The most distinctive residue at this site is an arginine: with a second arginine nearby, it gives one corner of an otherwise greasy surface a strong positive charge. The target is shikimate kinase from Paenibacillus, an enzyme of aromatic amino acid synthesis.

Target sequence: MGTGKSTVGARLAEQLKLRFRDLDEEIASRMGRPIPDIFAERGEAYFRDQEGRILSLLLGEEISQIIATGGGAVLKEENRKRMKEQATVIHLTAEEATIVKRVRQDRSRPLLQGDVEERVRHLMTERRGLYDFAHLCVPTDSESVEQLCTRILSYIERN

The binder is a 63-residue minibinder.

Starting design: RRSSSAREIYEAFRRERREFAERLAEALERWLRSGRGRRRRRRGERIVVVVLFPDLPSLLFSQ

Co-folded model of the target and the binder:
Amino acid sequence: MGTGKSTVGARLAEQLKLRFRDLDEEIASRMGRPIPDIFAERGEAYFRDQEGRILSLLLGEEISQIIATGGGAVLKEENRKRMKEQATVIHLTAEEATIVKRVRQDRSRPLLQGDVEERVRHLMTERRGLYDFAHLCVPTDSESVEQLCTRILSYIERN
Amino acid sequence: RRSSSAREIYEAFRRERREFAERLAEALERWLRSGRGRRRRRRGERIVVVVLFPDLPSLLFSQ
């Protein structure tokens, strides 16, 4: 059953010319490798280069779209400029504790957990200020998906 | 096993990301069908949204 939902979704996207993209998925597809393998085989610097290149390609398309991406895309100034100039940029934030809890889910390897709190805090400190270019910052820790979508849509309606 | 667990955490996060983006896309598509959304579409304005999520690959796969 090619369910009416997936068929209707394809028709609506085509009719409205709104396309959903996940940047990590686009990178993995074009590279023919899952993201973890890219990191292991080519390293983070290589991943960031591909991230910027593919982000630029997606933003350069003349269509309406939603691009979901990881916060690492903001590390390069050129990416920040391109996003701000060509899109409405929404930063979904999470509290340090929420991120720590997510990363700690693997209790089968306690010694590999290390100082997860310190790693998360260090990353957040290193990236302080890099998200200030975003048009809207939406804390996620206490709101439903529907509430978050409503806040984002309200912003888009006004701007 | 370590890398398998990190991969599982990452894949679960990717699913959450996709689900959120799909819900947002549905909301935007409904808005585009409304009067205000149609007025914006008629002016030829493209809607391009970038949603930035936490950078789990740096936490899970980087040194």
């Amino acid at each position: 059953m090619g369910t009416g939902k997936s068929t209707v979704g394809a028709r609506l996207a085509e009719q409205l010319k709104l396309r959903f993209r996940d940047l990590d998925e686009e990178i993995a597809s074009r590279m023919g490798r899952p993201i973890p393998d890219i990191f292991a085989e080519r390293g983070e610097a290589y991943f960031r280069d591909q991230e910027g290149r593919i982000l630029s390609l997606l933003l350069g398309e003349e269509i309406s779209q939603i691009i979901a991406t990881g916060g690492g895309a903001v590390l390069k100034e050129e990416n920040r400029k391109r996003m701000k100039e060509q899109a409405t940029v929404i930063h979904l934030t999470a509290e340090e504790a929420t991120i720590v809890k997510r990363v700690r889910q693997d209790r089968s390897r306690p010694l590999l957990q290390g100082d997860v709190e310190e790693r998360v805090r260090h990353l957040m400190t290193e990236r302080r200020g890099l998200y200030d270019f975003a048009h809207l910052c939406v804390p996620t820790d206490s709101e439903s998906v529907e509430q978050l979508c409503t806040r984002i849509l309200s912003y888009i309606e006004r701007n | 096993r370590r890398s398998s667990s990190a991969r599982e955490i990452y894949e679960a996060f990717r699913r959450e990301r996709r689900e959120f983006a799909e819900r947002l896309a549905e909301a935007l598509e409904r808005w585009l069908r409304s009067g205000r959304g149609r007025r914006r579409r008629r002016r030829g304005e493209r809607i391009v949204v970038v949603v930035l999520f936490p950078d789990l690959p740096s936490l899970l796969f980087s040194q």

The arginine is target R48, its neighbor R127, and binder D55 formed salt bridges with them. Beside D55, a binder strand (positions 47 to 53) paired with target strand residues Q65 to T69 and T88 to L92. The long first helix laid F20, L24 and L28 over target L18, I66, C149 and I152, while its E16 met R102. A short third helix set F61 against P36 and F39. Every structure and outcome below was computed; nothing was measured at the bench.

The first candidate carried A to L at position 27, R to M at 40, R to M at 46 and V to P at 50. A27 had grazed L153, R40 had hydrogen-bonded to the backbone of I156 and N159, R46 had rested on E62 and I63, and V50 had paired with T88 and I90 mid-strand. It scored far below the parent, the starting design, which was kept. The pose shifted, and P50 paired only with L92. Proline lacks the backbone NH that strand pairing uses, a probable contributor.

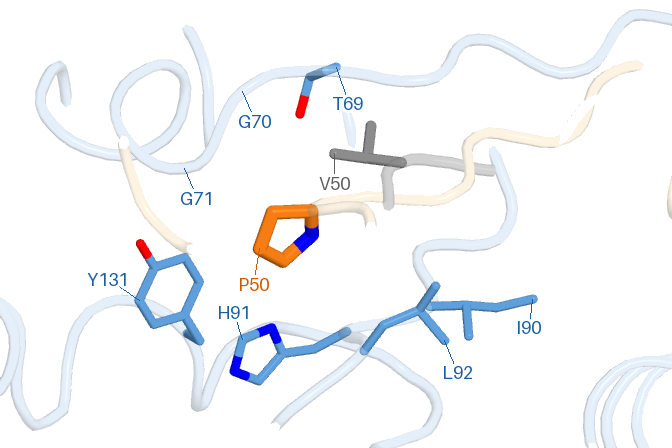
V to P at position 50, old side chain gray and new one orange, near target T69, I90 and L92 in blue, with the old binder laid onto the new pose. Throughout, dashed lines are the polar contacts of just the one model drawn; the text follows the consensus of the predictions, so the two can differ.

Next came R to I at position 14, E to L at 16, L to K at 28 and E to D at 29. R14 had lain against D24, E16 had paired with R102, L28 had covered L18, I66 and I156, and E29 had touched L16 and L18. Binding was predicted to weaken greatly, so the parent stayed. L16 and D29 found no lasting partner, and K28 kept L18 but swapped I66 and I156 for L153. Losing a charge pair while placing a charge among apolar residues probably hurt.

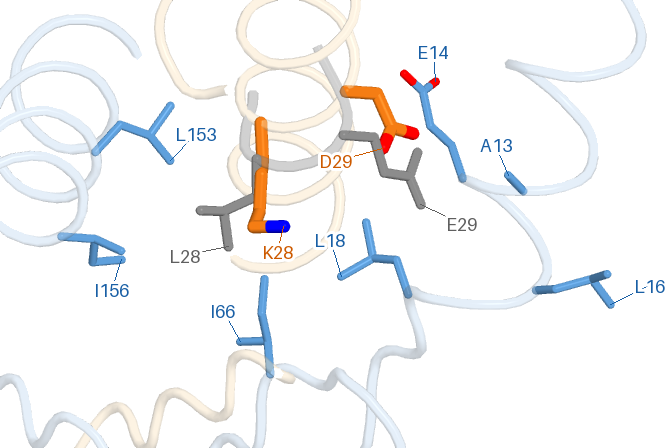
L to K at position 28 and E to D at position 29, near target L16, L18, I66 and I156.

The third candidate combined R to M at position 2, A to V at 25, E to I at 29 and V to I at 51. R2 had touched nothing lasting, A25 had brushed L18 and I66, E29 had lain on L16 and L18, and V51 had paired with I67 and T69 while covering L92. It scored level with the parent, which was retained. I51 kept its pairing and added I90; M2 reached P36 and A40. Isoleucine is about as greasy as valine, which fits the small effect.

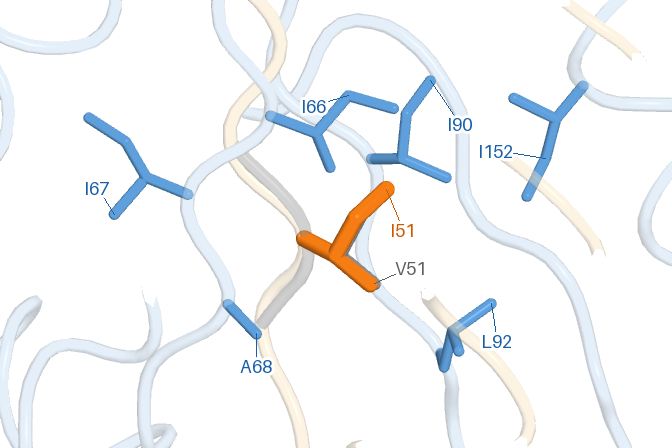
V to I at position 51, near target I67, I90 and L92.

Then R to K at position 2, R to H at 36, R to A at 41 and F to Y at 61 were tried together. R2 was still idle, R36 had only grazed E157, R41 had rested on L16, and F61 had sat on P36 and F39. This set was predicted to weaken binding, and the parent was kept. Y61 held the same neighbors, and H36 settled on E157. The added hydroxyl may suit that apolar spot poorly, but the contacts don't settle it.

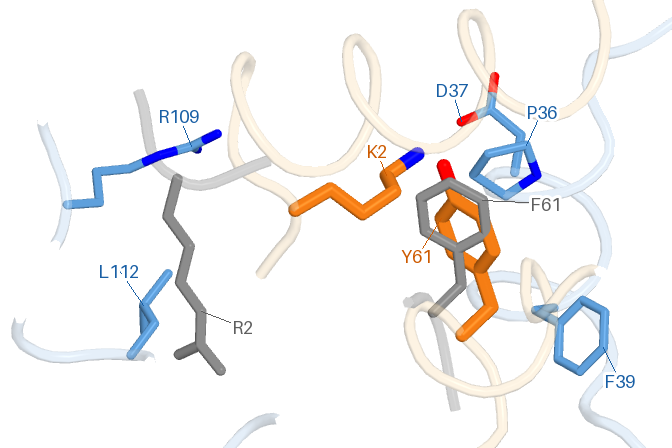
F to Y at position 61 and R to K at position 2, near target P36, D37 and F39.

Another candidate had R to M at position 7, A to E at 21, L to F at 32 and V to Q at 51. R7 had paired with D37, A21 had touched F20, L32 had skimmed L16, and V51 had covered L92. It fell far below the parent, which stayed in place. The pose shifted, E21 came close to D22 and E25, and Q51 lost L92 and its pairing with I67. Like charges at 21 and a polar group at 51 are both plausible causes.

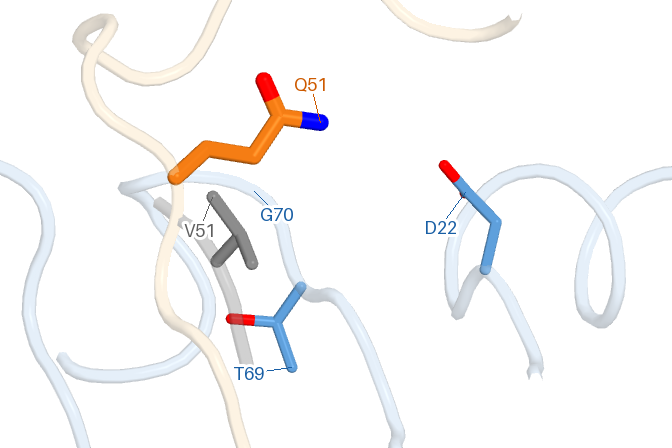
V to Q at position 51, near target D22, T69 and G70, with the old binder laid onto the new pose.

R to W at position 40, R to K at 46, V to T at 48 and F to L at 53 followed. R40 had bonded to the backbone of I156 and N159, R46 had lain on E62 and I63, V48 had paired with T88 over A87, and F53 had covered A68 and L92. Binding was predicted to weaken, and the parent remained. K46 gained hydrogen bonds to the backbone of L59 and E61, while L53 kept its strand pairing but lost A68. Leucine's smaller bulk may explain part of the drop.

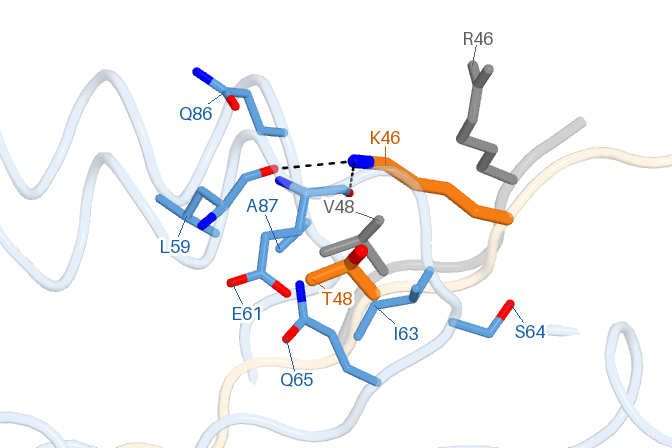
V to T at position 48 and R to K at position 46, near target L59, E61, Q65 and A87.

The following candidate held E to D at position 29, L to F at 32, R to Q at 46 and F to N at 53. Their old partners were L16 and L18 for E29, L16 loosely for L32, E62 and I63 for R46, and A68 and L92 for F53, which also paired with T69 and G71. Its score dropped far below the parent's, and the parent was kept. The pose shifted; N53 lost its strand pairing, and Q46 had only glancing contacts. A small polar side chain is a poor stand-in for an aromatic ring on A68 and L92.

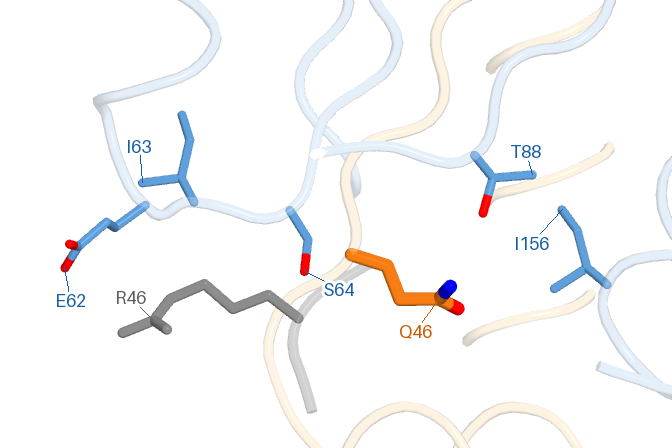
R to Q at position 46, near target E62, I63, S64 and T88.

A to Q at position 25, W to Y at 31, V to K at 48 and L to I at 52 came next. A25 had brushed L18 and I66, W31 had covered L153 and I156 and bonded to E157, V48 had lain on A87, and L52 had filled a pocket of V74, V89, H91, Y131 and F133. This candidate was predicted to strengthen binding and became the new parent, with all its replacements carried forward. Q25 bonded to the backbone of L18, K48 to that of L59 and E61, and I52 kept its pocket; Y31 lost I156 and the bond to E157. The new polar contacts probably helped, though no replacement was tested alone.

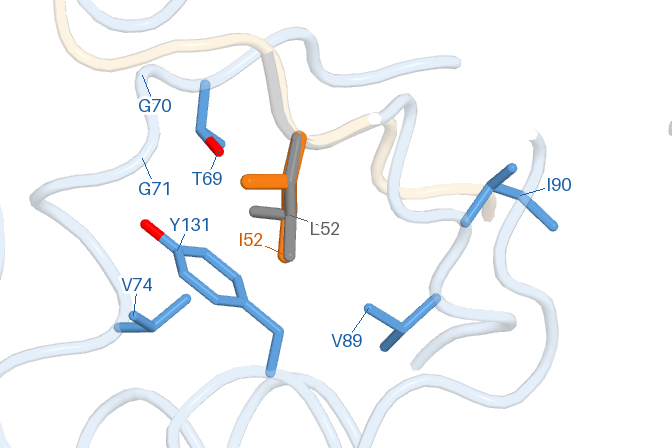
L to I at position 52, near target V74, V89, I90 and Y131.

On that parent, R to F at position 7, I to M at 9, E to R at 16 and V to K at 51 were tried. R7 had paired with D37, I9 had covered R102, Q105 and D106, E16 had paired with R102, and V51 had covered L92. Binding was predicted to weaken severely, leaving the parent unchanged. R16 now faced R102, like against like, and K51 left L92 for I66 while keeping its strand pairing. Charge repulsion at 16 is a likely factor.

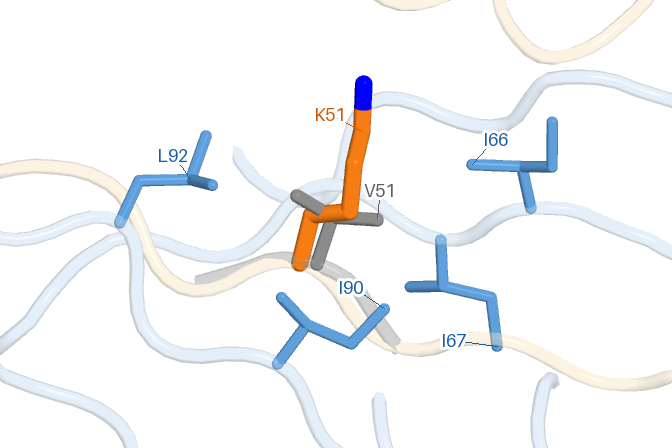
V to K at position 51, near target I66, I67, I90 and L92.

A to M at position 21, R to A at 41, R to L at 46 and I to L at 47 formed another set. A21 had touched F20, R41 L16, and R46 E62 and I63, while I47 had paired with S64 and Q65 through its backbone. The candidate scored above the parent and replaced it, passing on all its replacements. M21 spread over F20, I66 and A68, L46 and L47 kept their partners, and A41 touched nothing lasting. Added apolar surface at 21 is a reasonable explanation, though not an isolated one.

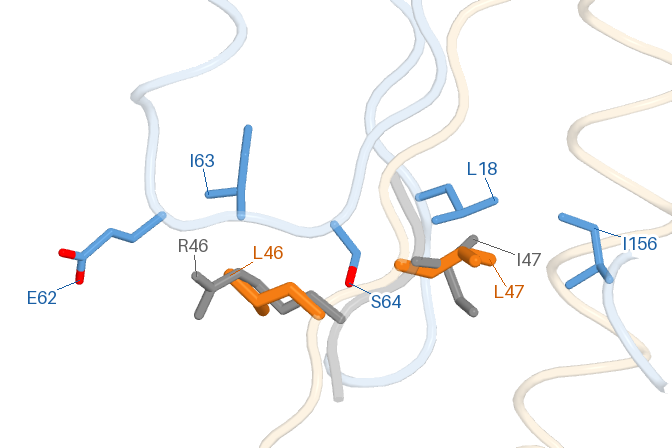
I to L at position 47 and R to L at position 46, near target E62, I63, S64 and I156.

The new parent then received R to T at position 2, L to R at 32, R to K at 36 and S to T at 58. R2 was idle, L32 had lain on L16 and L18, R36 had bonded to the backbone of E157, and S58 had bonded to E44, R48 and R127. No real change was predicted, and the parent stayed. T58 kept only R48, while R32 bonded to S64 and to the backbone of Q15 and L16. Gains at 32 may have offset losses at 58.

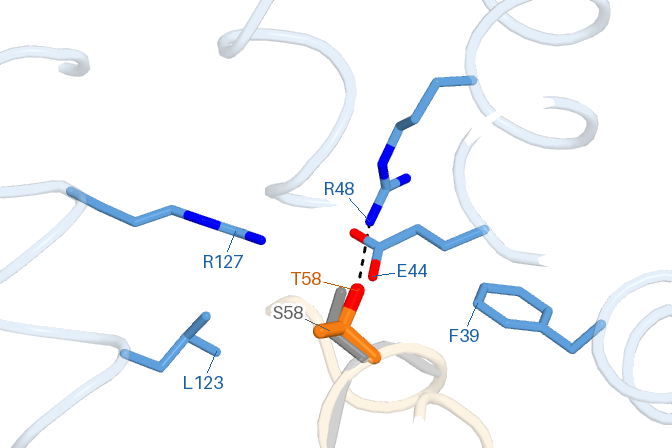
S to T at position 58, near target E44, R48, L123 and R127.

S to Y at position 5, L to Q at 24, L to Q at 46 and S to W at 58 were introduced together. S5 had grazed D106 and R107, L24 had covered C149 and I152, L46 had lain on E62 and I63, and S58 had bonded to E44, R48 and R127. The result was a predicted loss of binding, and the parent was kept. W58 left that charged cluster for I35, P36 and F39. Tryptophan's bulk probably fits poorly where a small hydroxyl had served.

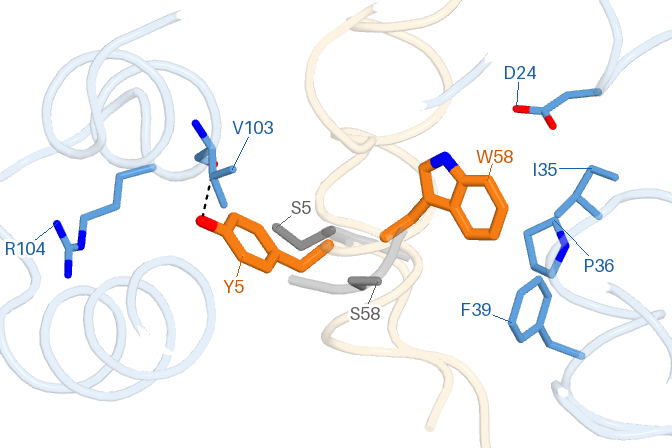
S to W at position 58 and S to Y at position 5, near target I35, P36, F39 and V103, with the old binder laid onto the new pose.

R to K at positions 2, 18 and 38 was then joined by F to Y at position 61. The arginines had made at most glancing contacts, with F20 for R18 and L16 for R38; F61 had sat on P36 and F39. The candidate scored below the parent, which was retained. Y61 held its neighbors and the lysines kept their charge, so the hydroxyl is again a suspect, though unproven.

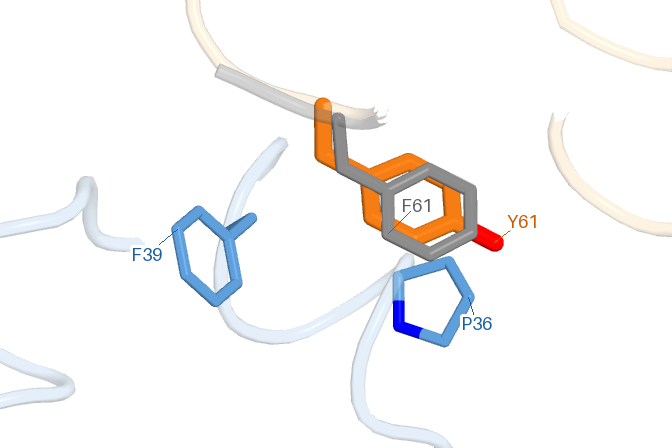
F to Y at position 61, near target P36 and F39.

A to M at position 27, L to I at 28, L to R at 32 and F to M at 61 made the next candidate. A27 had grazed L153, L28 had covered L18 and I156, L32 had lain on L16 and L18, and F61 had sat on P36 and F39. Weaker binding was predicted, and the parent stood. M27 gained C149 and T150, I28 gained I66, and M61 kept its neighbors, but Q25 lost its bond to L18. These contacts don't clearly explain the decline.

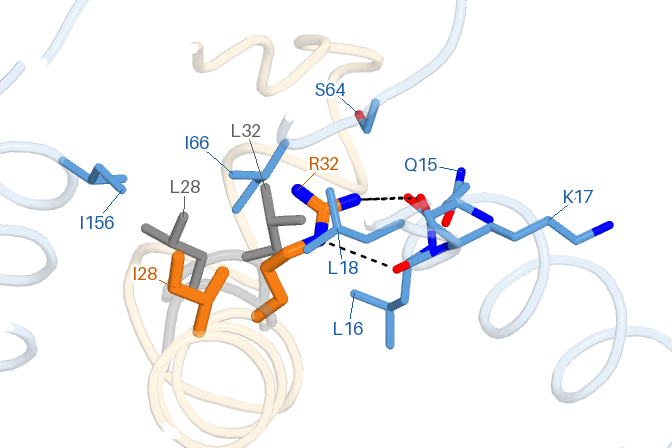
L to I at position 28 and L to R at position 32, near target Q15, L16, L18 and I66.

Another set paired A to I at position 6 and E to Q at 16 with L to G at 46 and F to L at 53. A6 had skimmed D106, E16 had paired with R102, L46 had lain on E62 and I63, and F53 had covered A68 and L92. It scored far below the parent, which was kept. Q16 lost R102, G46 lost its packing, and L53 kept only its pairing with T69. Lost charge and lost apolar surface both fit the fall.

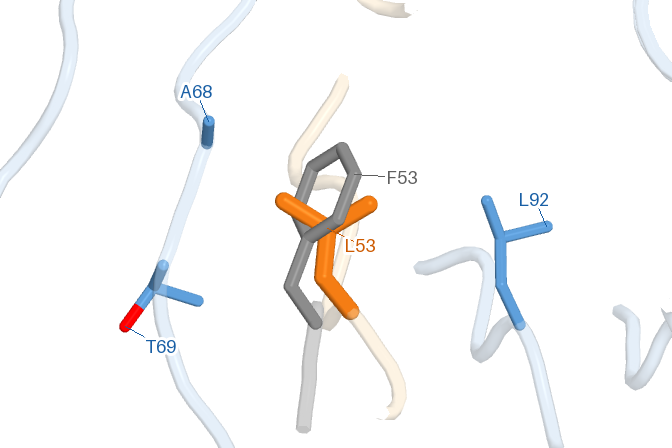
F to L at position 53, near target A68, T69 and L92.

R to Y at position 18, F to Y at 20, E to Q at 29 and S to Y at 62 were tested next. R18 had grazed F20, F20 of the binder had filled a pocket of L92, V145, L148, C149 and I152, E29 had touched L18, and S62 had bonded to E44. Binding was predicted to weaken, and the parent remained. Y20 gave up L92, C149 and I152 for T140, and Y62 lost its hydrogen bond. A hydroxyl probably sits badly in so greasy a pocket.

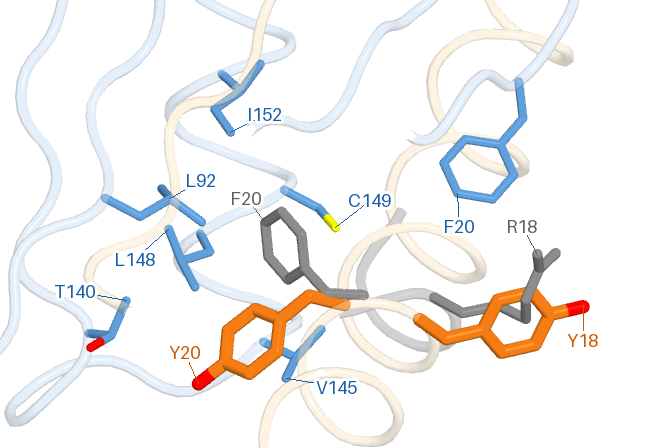
F to Y at position 20 and R to Y at position 18, near target F20, L92, V145, C149 and I152.

S to D at position 5, R to H at 17, M to I at 21 and V to H at 51 followed. S5 had grazed D106 and R107, R17 had paired with D22 and D24, M21 had covered F20, I66 and A68, and V51 had covered L92. A steep loss of binding was predicted, so the parent was kept. H17 lost both acids, I21 kept only F20, and H51 held its strand pairing but lost L92. The lost charge pairs and the polar ring at 51 are likely contributors.

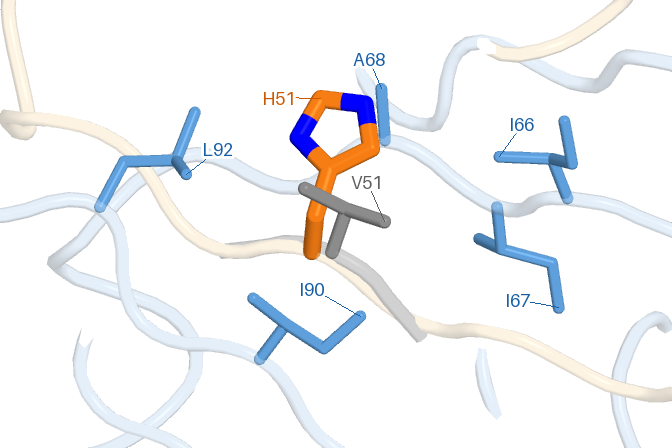
V to H at position 51, near target I67, I90 and L92.

E to D at position 16, L to Y at 28, L to F at 56 and L to H at 59 were also combined. E16 had paired with R102, L28 had covered L18 and I156, L56 had lain on R102, and L59 had covered V103, V120 and L123. The candidate landed far below the parent, which was not replaced. D16 no longer reached R102, and H59 kept only L123. Aspartate's shorter side chain may explain the first loss.

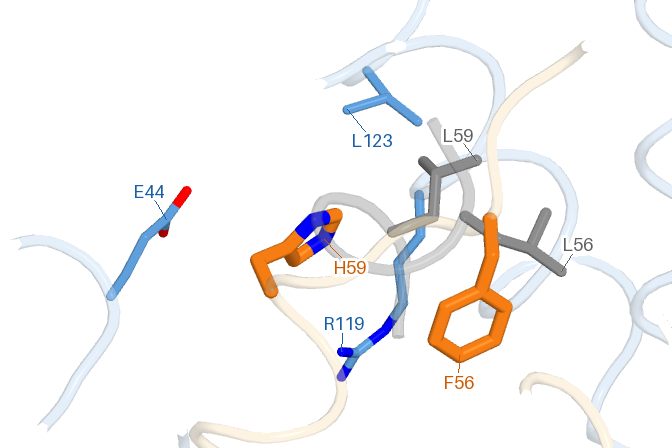
L to H at position 59 and L to F at position 56, near target E44, R119 and L123.

The best design overall was therefore the parent that gained M21, A41, L46 and L47 on top of Q25, Y31, K48 and I52. It was predicted to bind better than the starting design.

Final design: RRSSSAREIYEAFRRERREFMERLQEALERYLRSGRGRRRARRGELLKVVVIFPDLPSLLFSQ

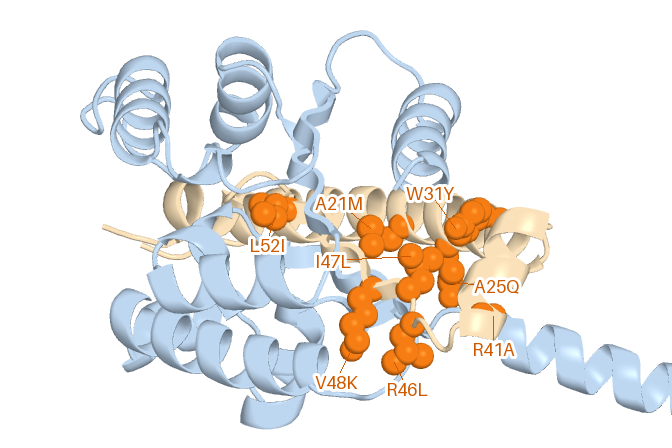
The whole final complex, target pale blue and binder pale orange, with side chains that differ from the start as orange spheres.

From a binder, the predictions favor a strand that pairs cleanly with the target's, without proline at 50. Position 51 should be a β-branched apolar residue: isoleucine matched valine, while every set with a polar or charged side chain there fell far. Position 53 favors phenylalanine over L92 and A68, and position 20 favors it in the pocket around C149. Phenylalanine also looks best at 61, where tyrosine and methionine came only with losses, and leucine at 28. Glutamate at 16 suits R102; every set that replaced it, even with aspartate, did much worse. D55, never varied, answers R48 and R127, and a small hydroxyl at 58 suits the same corner, with threonine tolerated and tryptophan not favored. Lysine at 48, glutamine at 25, methionine at 21 and leucine at 46 came with the gains, but always in company, so their separate worth is unknown. The main things to avoid are acids near D22 and E25, positive charge facing R102, and polar groups buried against the greasy strand and helix surfaces.